# Substitutions in a minibinder against a Salinicoccus acetyltransferase

The target was a GNAT family acetyltransferase from Salinicoccus, possibly a single domain of the protein. Its site comprised two helices, the loops leading into them and a neighbouring strand.

Target sequence: MIHLSTERGISKEALLEFYSAKQIKKYENRDDALYEAVVKSDYLVTAWDGHRLVGIIRSSGDHIFTQYINNILIHDDYLTKGIGSKMMDMYLEETREVMDLYMMSGRKVAKAFTINWFEYRGFKRVAEVEGFQVFHKKQG

Starting binder, 68 residues: DYEEALAELLEKMFNGELDQDEALRELFSIMPEYFDNEDDDDEDEEEEEVDELYKIMYSFIKDFFASQ

Computed backbone of the complex, before any changes:
Amino acid sequence: MIHLSTERGISKEALLEFYSAKQIKKYENRDDALYEAVVKSDYLVTAWDGHRLVGIIRSSGDHIFTQYINNILIHDDYLTKGIGSKMMDMYLEETREVMDLYMMSGRKVAKAFTINWFEYRGFKRVAEVEGFQVFHKKQG
Amino acid sequence: DYEEALAELLEKMFNGELDQDEALRELFSIMPEYFDNEDDDDEDEEEEEVDELYKIMYSFIKDFFASQ
Repeated sequence: MIHLSTERGISKEALLEFYSAKQIKKYENRDDALYEAVVKSDYLVTAWDGHRLVGIIRSSGDHIFTQYINNILIHDDYLTKGIGSKMMDMYLEETREVMDLYMMSGRKVAKAFTINWFEYRGFKRVAEVEGFQVFHKKQG
Repeated sequence: DYEEALAELLEKMFNGELDQDEALRELFSIMPEYFDNEDDDDEDEEEEEVDELYKIMYSFIKDFFASQ
């Protein structure tokens, strides 16, 4: 059973194992810096299969005007379980009083699913730069 | 497996159990949630195939409810 959490005390081992499995180049060989960045996130929503971290949304900003969503990541073996949708729903409830949410999706060719997935939740695509899509949601 | 869930979604639609918004919400929860990799294009063939299926399902749902 998948359990969602907003608790901040994430084991370094679980976090690094999760991110290592995602093979994101900018985080390679940067374990301590990555752990520190995740711990410093303003908002954090995680998904768990028992003790195994299987999903994360994290954002940086203030608690009033702006949040930038740094990651929306799901473990590859868990992609078809609606975890991203559940995490985003919880994240949006947690950040409901923040006026502006932003995210840059890391795709050079926007996928129809991703665009509609964000738009369904009230985001709008406000820019496209070199294949990257910038999404913005106005709240509050 | 998301293919079984998609078949169940279609059955609910044909049986009048869902409105458009409910159907789209289920679609978004069923499909694989490929997000935000800095990866290359060469390893995206499965993602492209899944996205084509998504487009078909999305278009069908919209057309189905427009005809109601």

All structures and binding outcomes here were computed rather than measured. Each trial altered the best binder so far, called the template. Residues belong to the binder unless assigned to the target.

## 1. p.Glu33Gln, p.Asp40Glu and p.Tyr54Phe

Loop residue Glu33 hydrogen-bonded to the target's Ile83–Ser85 backbone and its Ser85 and Trp117 side chains, while Asp40 had no stable partner. Tyr54, in helix 3, lay against target Ala112 and Phe113 and hydrogen-bonded to target Asn116.

Predicted binding improved over the starting design, and all three substitutions were kept. Gln33 retained the backbone bonds, lost the bond to target Trp117 and touched target Ile74. Phe54 preserved the packing, and Tyr58 took over bonding to target Asn116. No substitution could be credited individually.

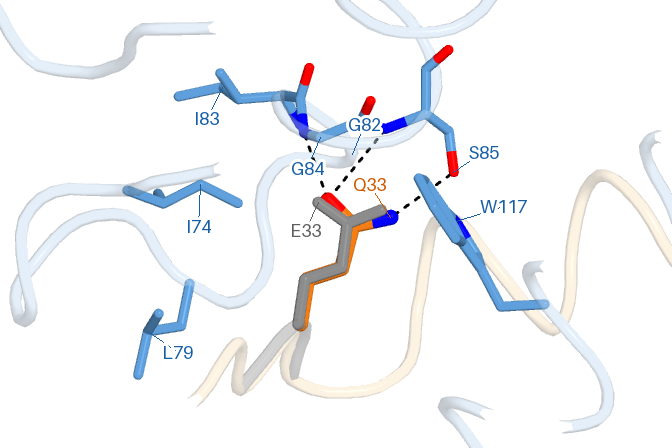
p.Glu33Gln, with the old side chain gray, the new one orange and target residues, including Ile83–Ser85 and Trp117, blue. Each close-up shows one of several predicted models, with close polar atoms joined by dashes; a bond that most other predictions lack is treated as absent in the text.

## 2. p.Tyr34Lys and p.Asn37Glu

In the loop, Tyr34 rested on target Leu79, and Asn37 grazed target Leu73.

The pair was predicted to stabilize the complex and was carried forward. Glu37 formed a salt bridge with target Lys22, and Asp36 engaged target Asn71 and Leu73. These gains may have outweighed the loss of Glu38's bridge to target Lys26 and the placement of like charges near target Arg107 and Asp76.

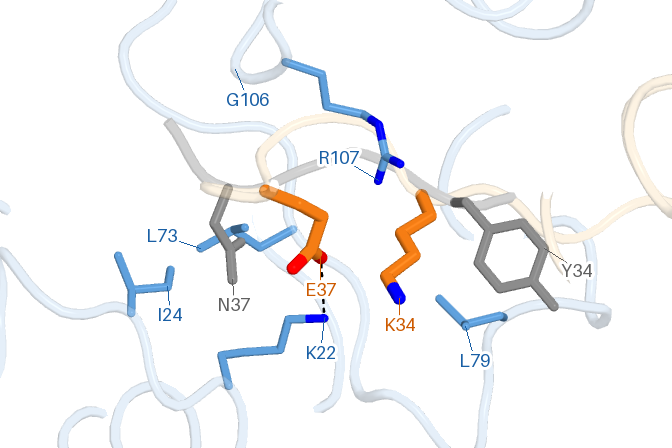
p.Asn37Glu and p.Tyr34Lys with target Lys22, Leu73, Leu79 and Arg107.

## 3. p.Asp21Trp

Asp21, in helix 2, met target Tyr120 through packing and a backbone hydrogen bond.

The variant's modelled grip on the target loosened, so the template stood. Trp21 added a hydrogen bond to that tyrosine, but Arg25 lost its salt bridge with target Asp89. Accommodating the bulky indole may have cost more than it supplied.

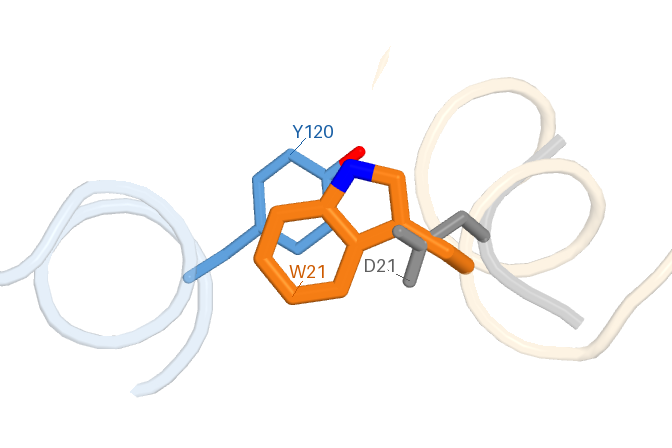
p.Asp21Trp beside target Tyr120.

## 4. p.Asp21Tyr, p.Phe28Tyr and p.Glu37Gln

Asp21 contacted target Tyr120, and Glu37 paired with target Lys22. Phe28, in helix 2, nestled among target Phe113, Asn116, Trp117 and Tyr120.

Predicted binding deteriorated sharply versus the template, which was retained. The variant could not be placed reliably. A hydroxyl in the largely aromatic pocket or the removal of the salt-bridging charge might have contributed.

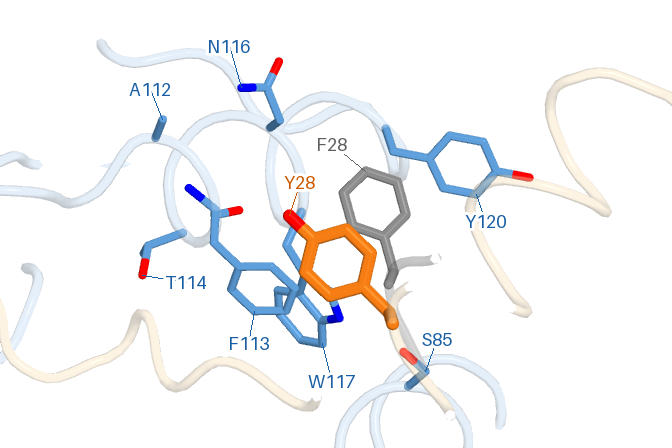
p.Phe28Tyr, overlaid on the earlier pose, with target Phe113, Asn116, Trp117 and Tyr120.

## 5. p.Asp41Glu

Loop residue Asp41 made no lasting contact with the target.

The substitution greatly destabilized the computed complex and was discarded. Glu41 also lacked a partner, yet the binder shifted, losing backbone hydrogen bonds from Asp21 to target Tyr120 and from Ser29 to target Gly82. The contacts did not explain why one extra methylene caused this shift.

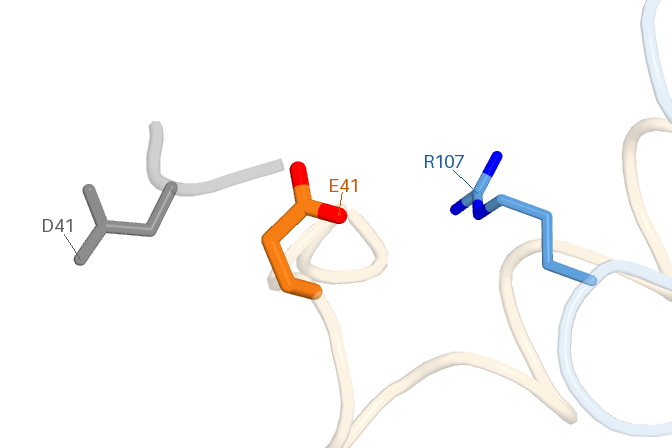
p.Asp41Glu with target Arg107, the old binder overlaid on the new pose.

## 6. p.Lys55Met

Lys55, in helix 3, leaned on target Ala112.

The predicted grip neither tightened nor loosened, and lysine stayed. Met55 made the same contact, suggesting that the aliphatic stretch common to both side chains mattered more than charge.

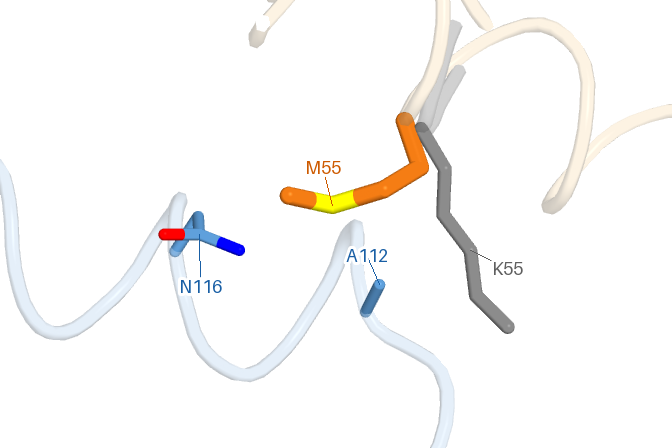
p.Lys55Met with target Ala112 and Asn116.

## 7. p.Ser29Asp

Ser29, in helix 2, shared a backbone-to-backbone hydrogen bond with target Gly82.

Computed binding improved, and the variant became the template. Asp29 kept that bond, packed against the glycine and hydrogen-bonded to target Ser85. The longer side chain probably helped by bringing an acceptor within reach of that hydroxyl, although contacts elsewhere also rearranged.

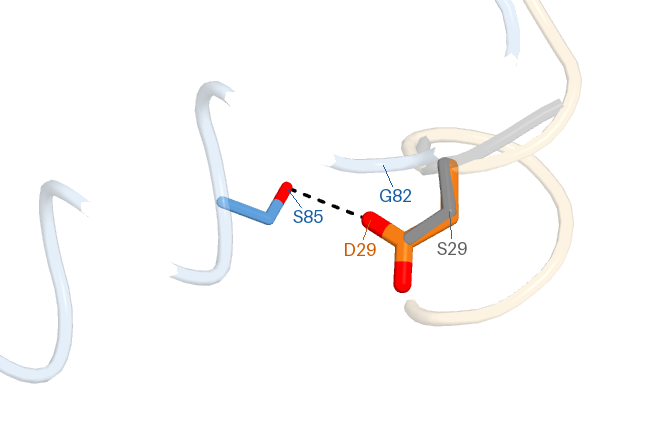
p.Ser29Asp with target Gly82 and Ser85.

## 8. p.Arg25Glu, p.Glu38Ile and p.Asp39Lys

Arg25, in helix 2, formed a salt bridge with target Asp89 and lay against target Tyr120. In the loop, Glu38 brushed target Lys26, and Asp39 had no regular partner.

The predicted outcome was a strongly destabilized complex, and the set was dropped. Glu25 faced target Asp89 with a like charge, Asp21 lost hold of target Tyr120, and neither new loop residue engaged. Turning attraction into repulsion was a likely cause, though not tested alone.

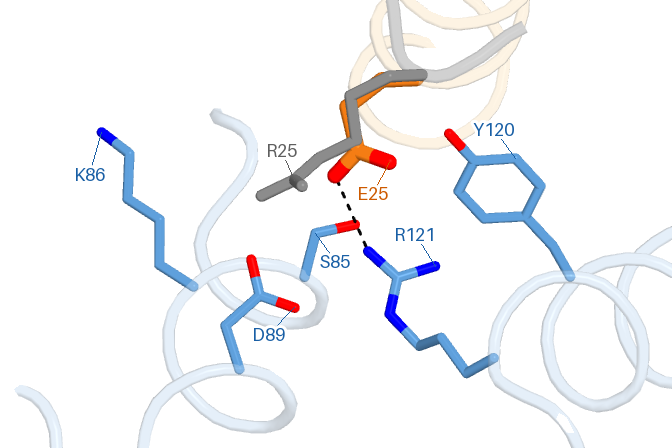
p.Arg25Glu with target Asp89, Tyr120 and Arg121.

## 9. p.Phe28Trp, p.Gln33Gly and p.Phe54Ala

Phe28 and Phe54 both contacted target Phe113 and Asn116, while Gln33 bonded to the target's Ile83–Ser85 backbone.

The modelled grip loosened drastically, leaving the template in place. No dependable arrangement emerged. Tryptophan may have crowded the pocket, while glycine and alanine removed side chains that had provided hydrogen bonds and packing.

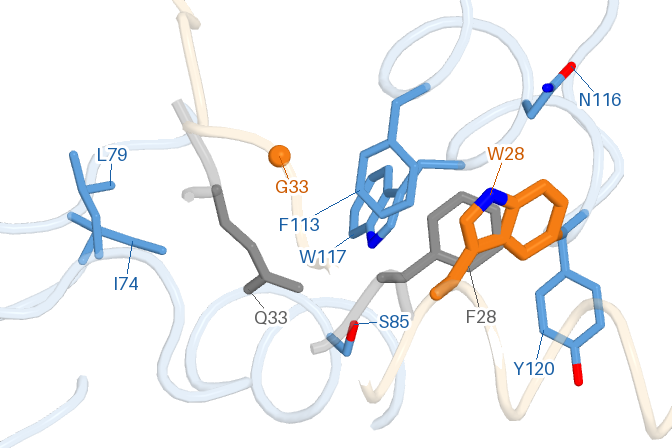
p.Gln33Gly and p.Phe28Trp with target Ser85, Phe113, Trp117 and Tyr120.

## 10. p.Pro32Ala

Pro32 sat against target Thr80, early in the binder's loop.

Predicted binding deteriorated severely, and proline was retained. The variant's position on the target was uncertain. Because proline restricts backbone rotation, it may have held the adjacent Gln33 in position for hydrogen bonding.

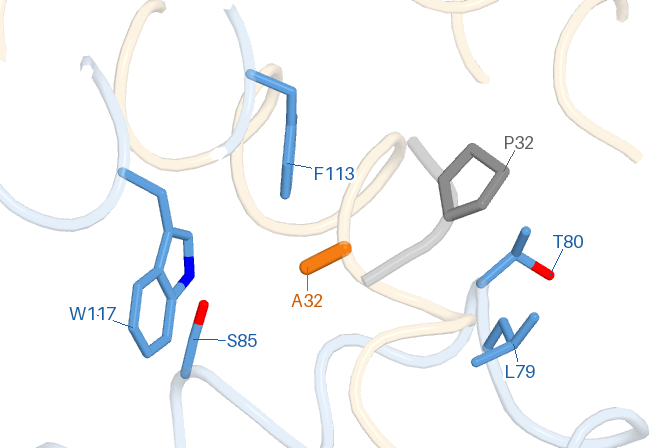
p.Pro32Ala, overlaid on the earlier pose, with target Leu79, Thr80 and Ser85.

## 11. p.Tyr2Glu and p.Asp39Ser

Tyr2, in helix 1, touched target Thr80, whereas Asp39 had no persistent contact.

The pair was predicted to destabilize the complex greatly and was rejected. No trustworthy binding geometry was found. Lost aromatic packing was one possible cause, but an effect on the loop could not be excluded.

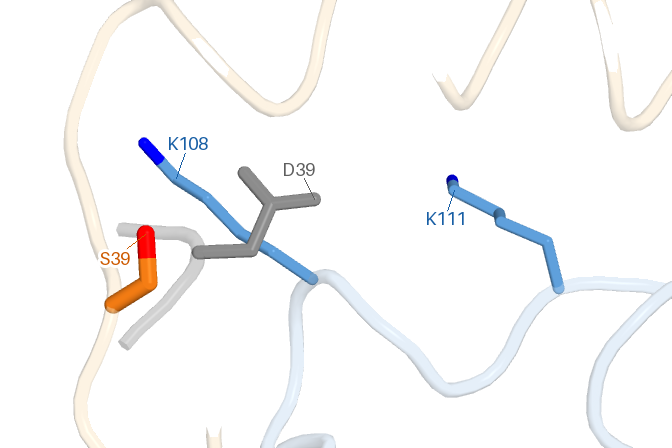
p.Asp39Ser with target Lys108 and Lys111.

## 12. p.Ile30Val and p.Gln33Glu

Ile30, in helix 2, skimmed target Thr80. Gln33 bonded to the start of the target helix at Ile83–Ser85.

The computed grip loosened, and neither substitution was kept. Val30 made the same marginal contact, and Glu33 regained its bond to target Trp117. However, Phe35 traded target Ile74 for Thr114, and Glu37 left target Leu73. Like trial 1, this suggested a preference for glutamine, although neither trial isolated it.

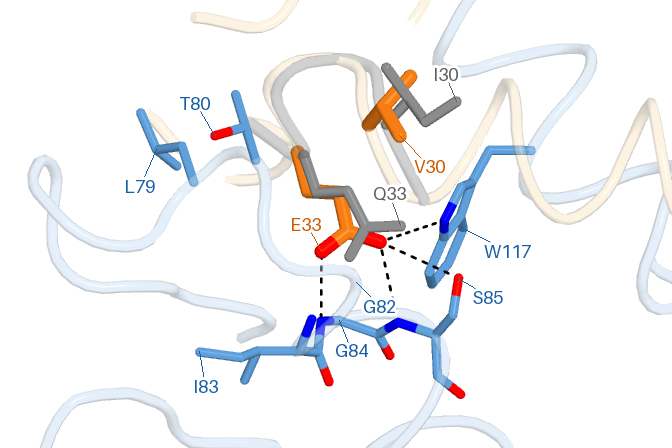
p.Gln33Glu and p.Ile30Val with target Thr80, Ile83–Ser85 and Trp117.

## 13. p.Tyr2Thr, p.Pro32Trp and p.Glu38Gln

Tyr2 and Pro32 both rested on target Thr80, and Glu38 only just reached target Lys26.

Modelled binding deteriorated versus the template, which stayed. Thr2 made no stable contact, Gln38 met target Arg107, and Trp32 lodged among target Ile74, Leu79, Gly84, Phe113 and Trp117. The binder shifted, breaking the backbone bonds of Asp29 and Gln33 to target Gly82 and Leu79, respectively. The new packing apparently failed to compensate.

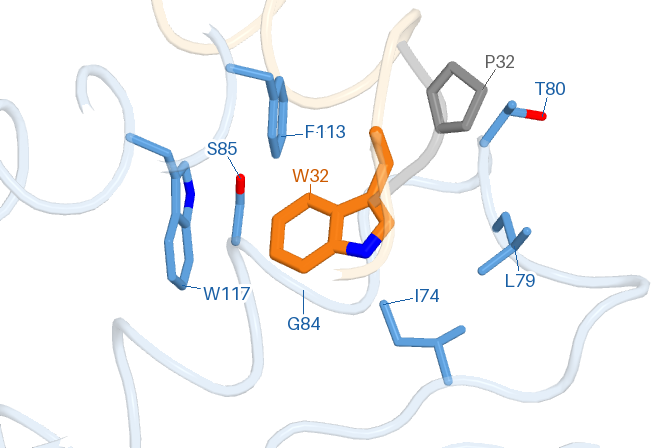
p.Pro32Trp with target Ile74, Leu79, Thr80, Phe113 and Trp117.

## 14. p.Phe35Met and p.Asp51Leu

Loop residue Phe35 occupied a hydrophobic patch of target Ile72, Ile74, Phe113 and Trp117. Asp51, in helix 3, hydrogen-bonded to the backbone of target Ala112 and Phe113.

The computed outcome was a much less stable complex, and the pair was discarded. New contacts could not be assigned with confidence. Leucine's side chain cannot accept hydrogen bonds, and methionine lacks a flat ring, so either could have been responsible.

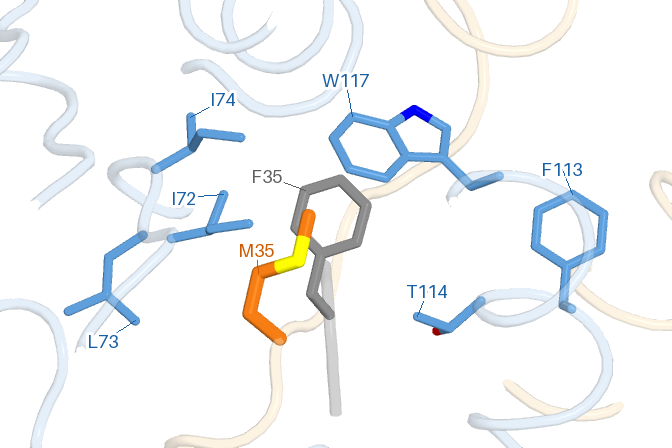
p.Phe35Met with target Ile72, Ile74, Phe113 and Trp117.

## 15. p.Glu43Pro

Glu43 lay in the loop without a consistent target partner.

The variant's predicted grip was about the same, so the template was unchanged. Pro43 touched target Val109, a contact that seemingly added little.

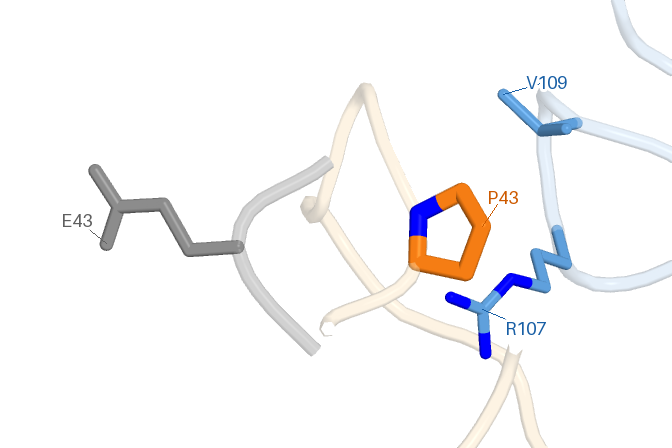
p.Glu43Pro with target Arg107 and Val109, the old binder overlaid on the new pose.

## 16. p.Lys34Trp and p.Glu38Phe

Lys34 lay along target Leu79, and Glu38 had a glancing contact with target Lys26.

Predicted binding deteriorated, and the pair was set aside. Trp34 stayed on target Leu79 and Phe38 reached target Phe132, but Glu37 lost both its salt bridge to target Lys22 and its packing against target Leu73. The large rings may have pulled the loop away from those partners.

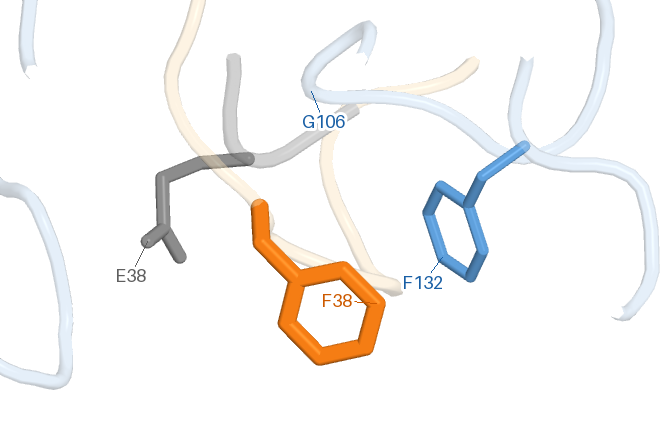
p.Glu38Phe with target Gly106 and Phe132, the old binder overlaid on the new pose.

## 17. p.Phe35Trp, p.Asp36Leu and p.Glu48Asp

Phe35 filled its hydrophobic patch, and Asp36 hydrogen-bonded to the target's Thr114 and Lys111 backbone. Glu48, in helix 3, had no lasting partner.

The modelled grip loosened greatly, and the template was retained. Trp35 contacted target Phe113, Thr114 and Trp117 but neither isoleucine. Leu36 met target Ile72, and Asp48 formed a salt bridge with target Lys111. A poorer ring fit and the lost Asp36 bonds plausibly outweighed these additions.

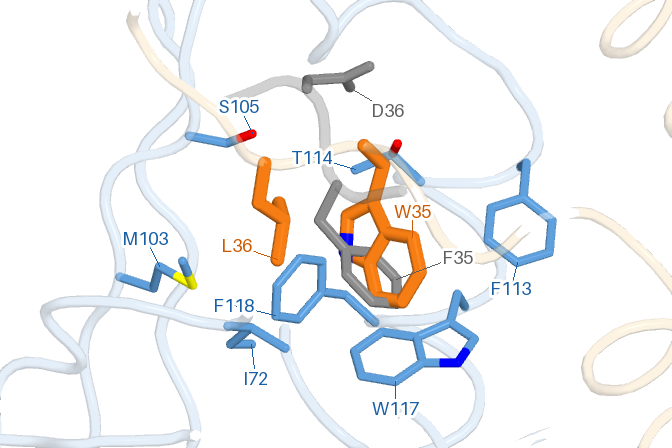
p.Phe35Trp and p.Asp36Leu with target Ile72, Phe113, Thr114 and Trp117.

## Final design and target preferences

The best design came from trial 7 and was predicted to bind far better than the starting binder. It carried p.Ser29Asp, p.Glu33Gln, p.Tyr34Lys, p.Asn37Glu, p.Asp40Glu and p.Tyr54Phe, and its interface was modelled with confidence.

Final sequence: DYEEALAELLEKMFNGELDQDEALRELFDIMPQKFDEEDEDDEDEEEEEVDELFKIMYSFIKDFFASQ

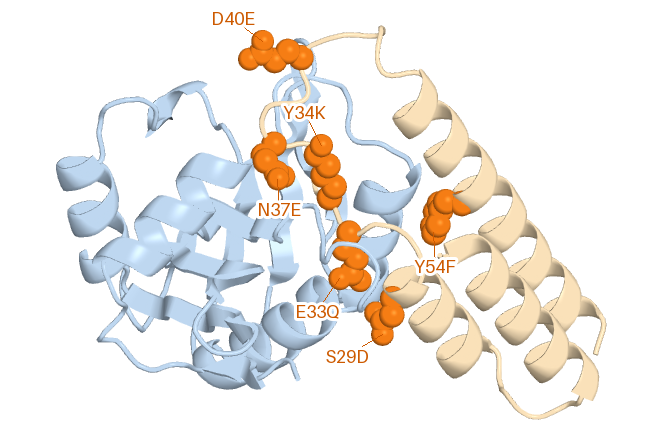
The final complex, with the target pale blue, the binder pale orange and side chains differing from the start as orange spheres.

The predictions favored phenylalanines at binder positions 28, 35 and 54, gathered around target Phe113 and its neighbours. They also favored polar side chains where the two target helices began: Gln33 at target Ile83–Ser85, supported by Asp29 and preceded by a rigid Pro32, and Asp51 at target Ala112 and Phe113. Around this core, the preferred design matched charges, pairing Arg25, Glu37 and Glu40 with target Asp89, Lys22 and Lys25, respectively. Of these preferences, only Asp29 and Pro32 were tested in isolation.

The predictions disfavored replacing Pro32, placing tryptophan at position 21 and lengthening Asp41, despite its lack of stable contacts. Combined substitutions argued more tentatively against an acid at position 25, resizing the core phenylalanines, and gaining hydrophobic contact at the expense of existing hydrogen bonds or salt bridges.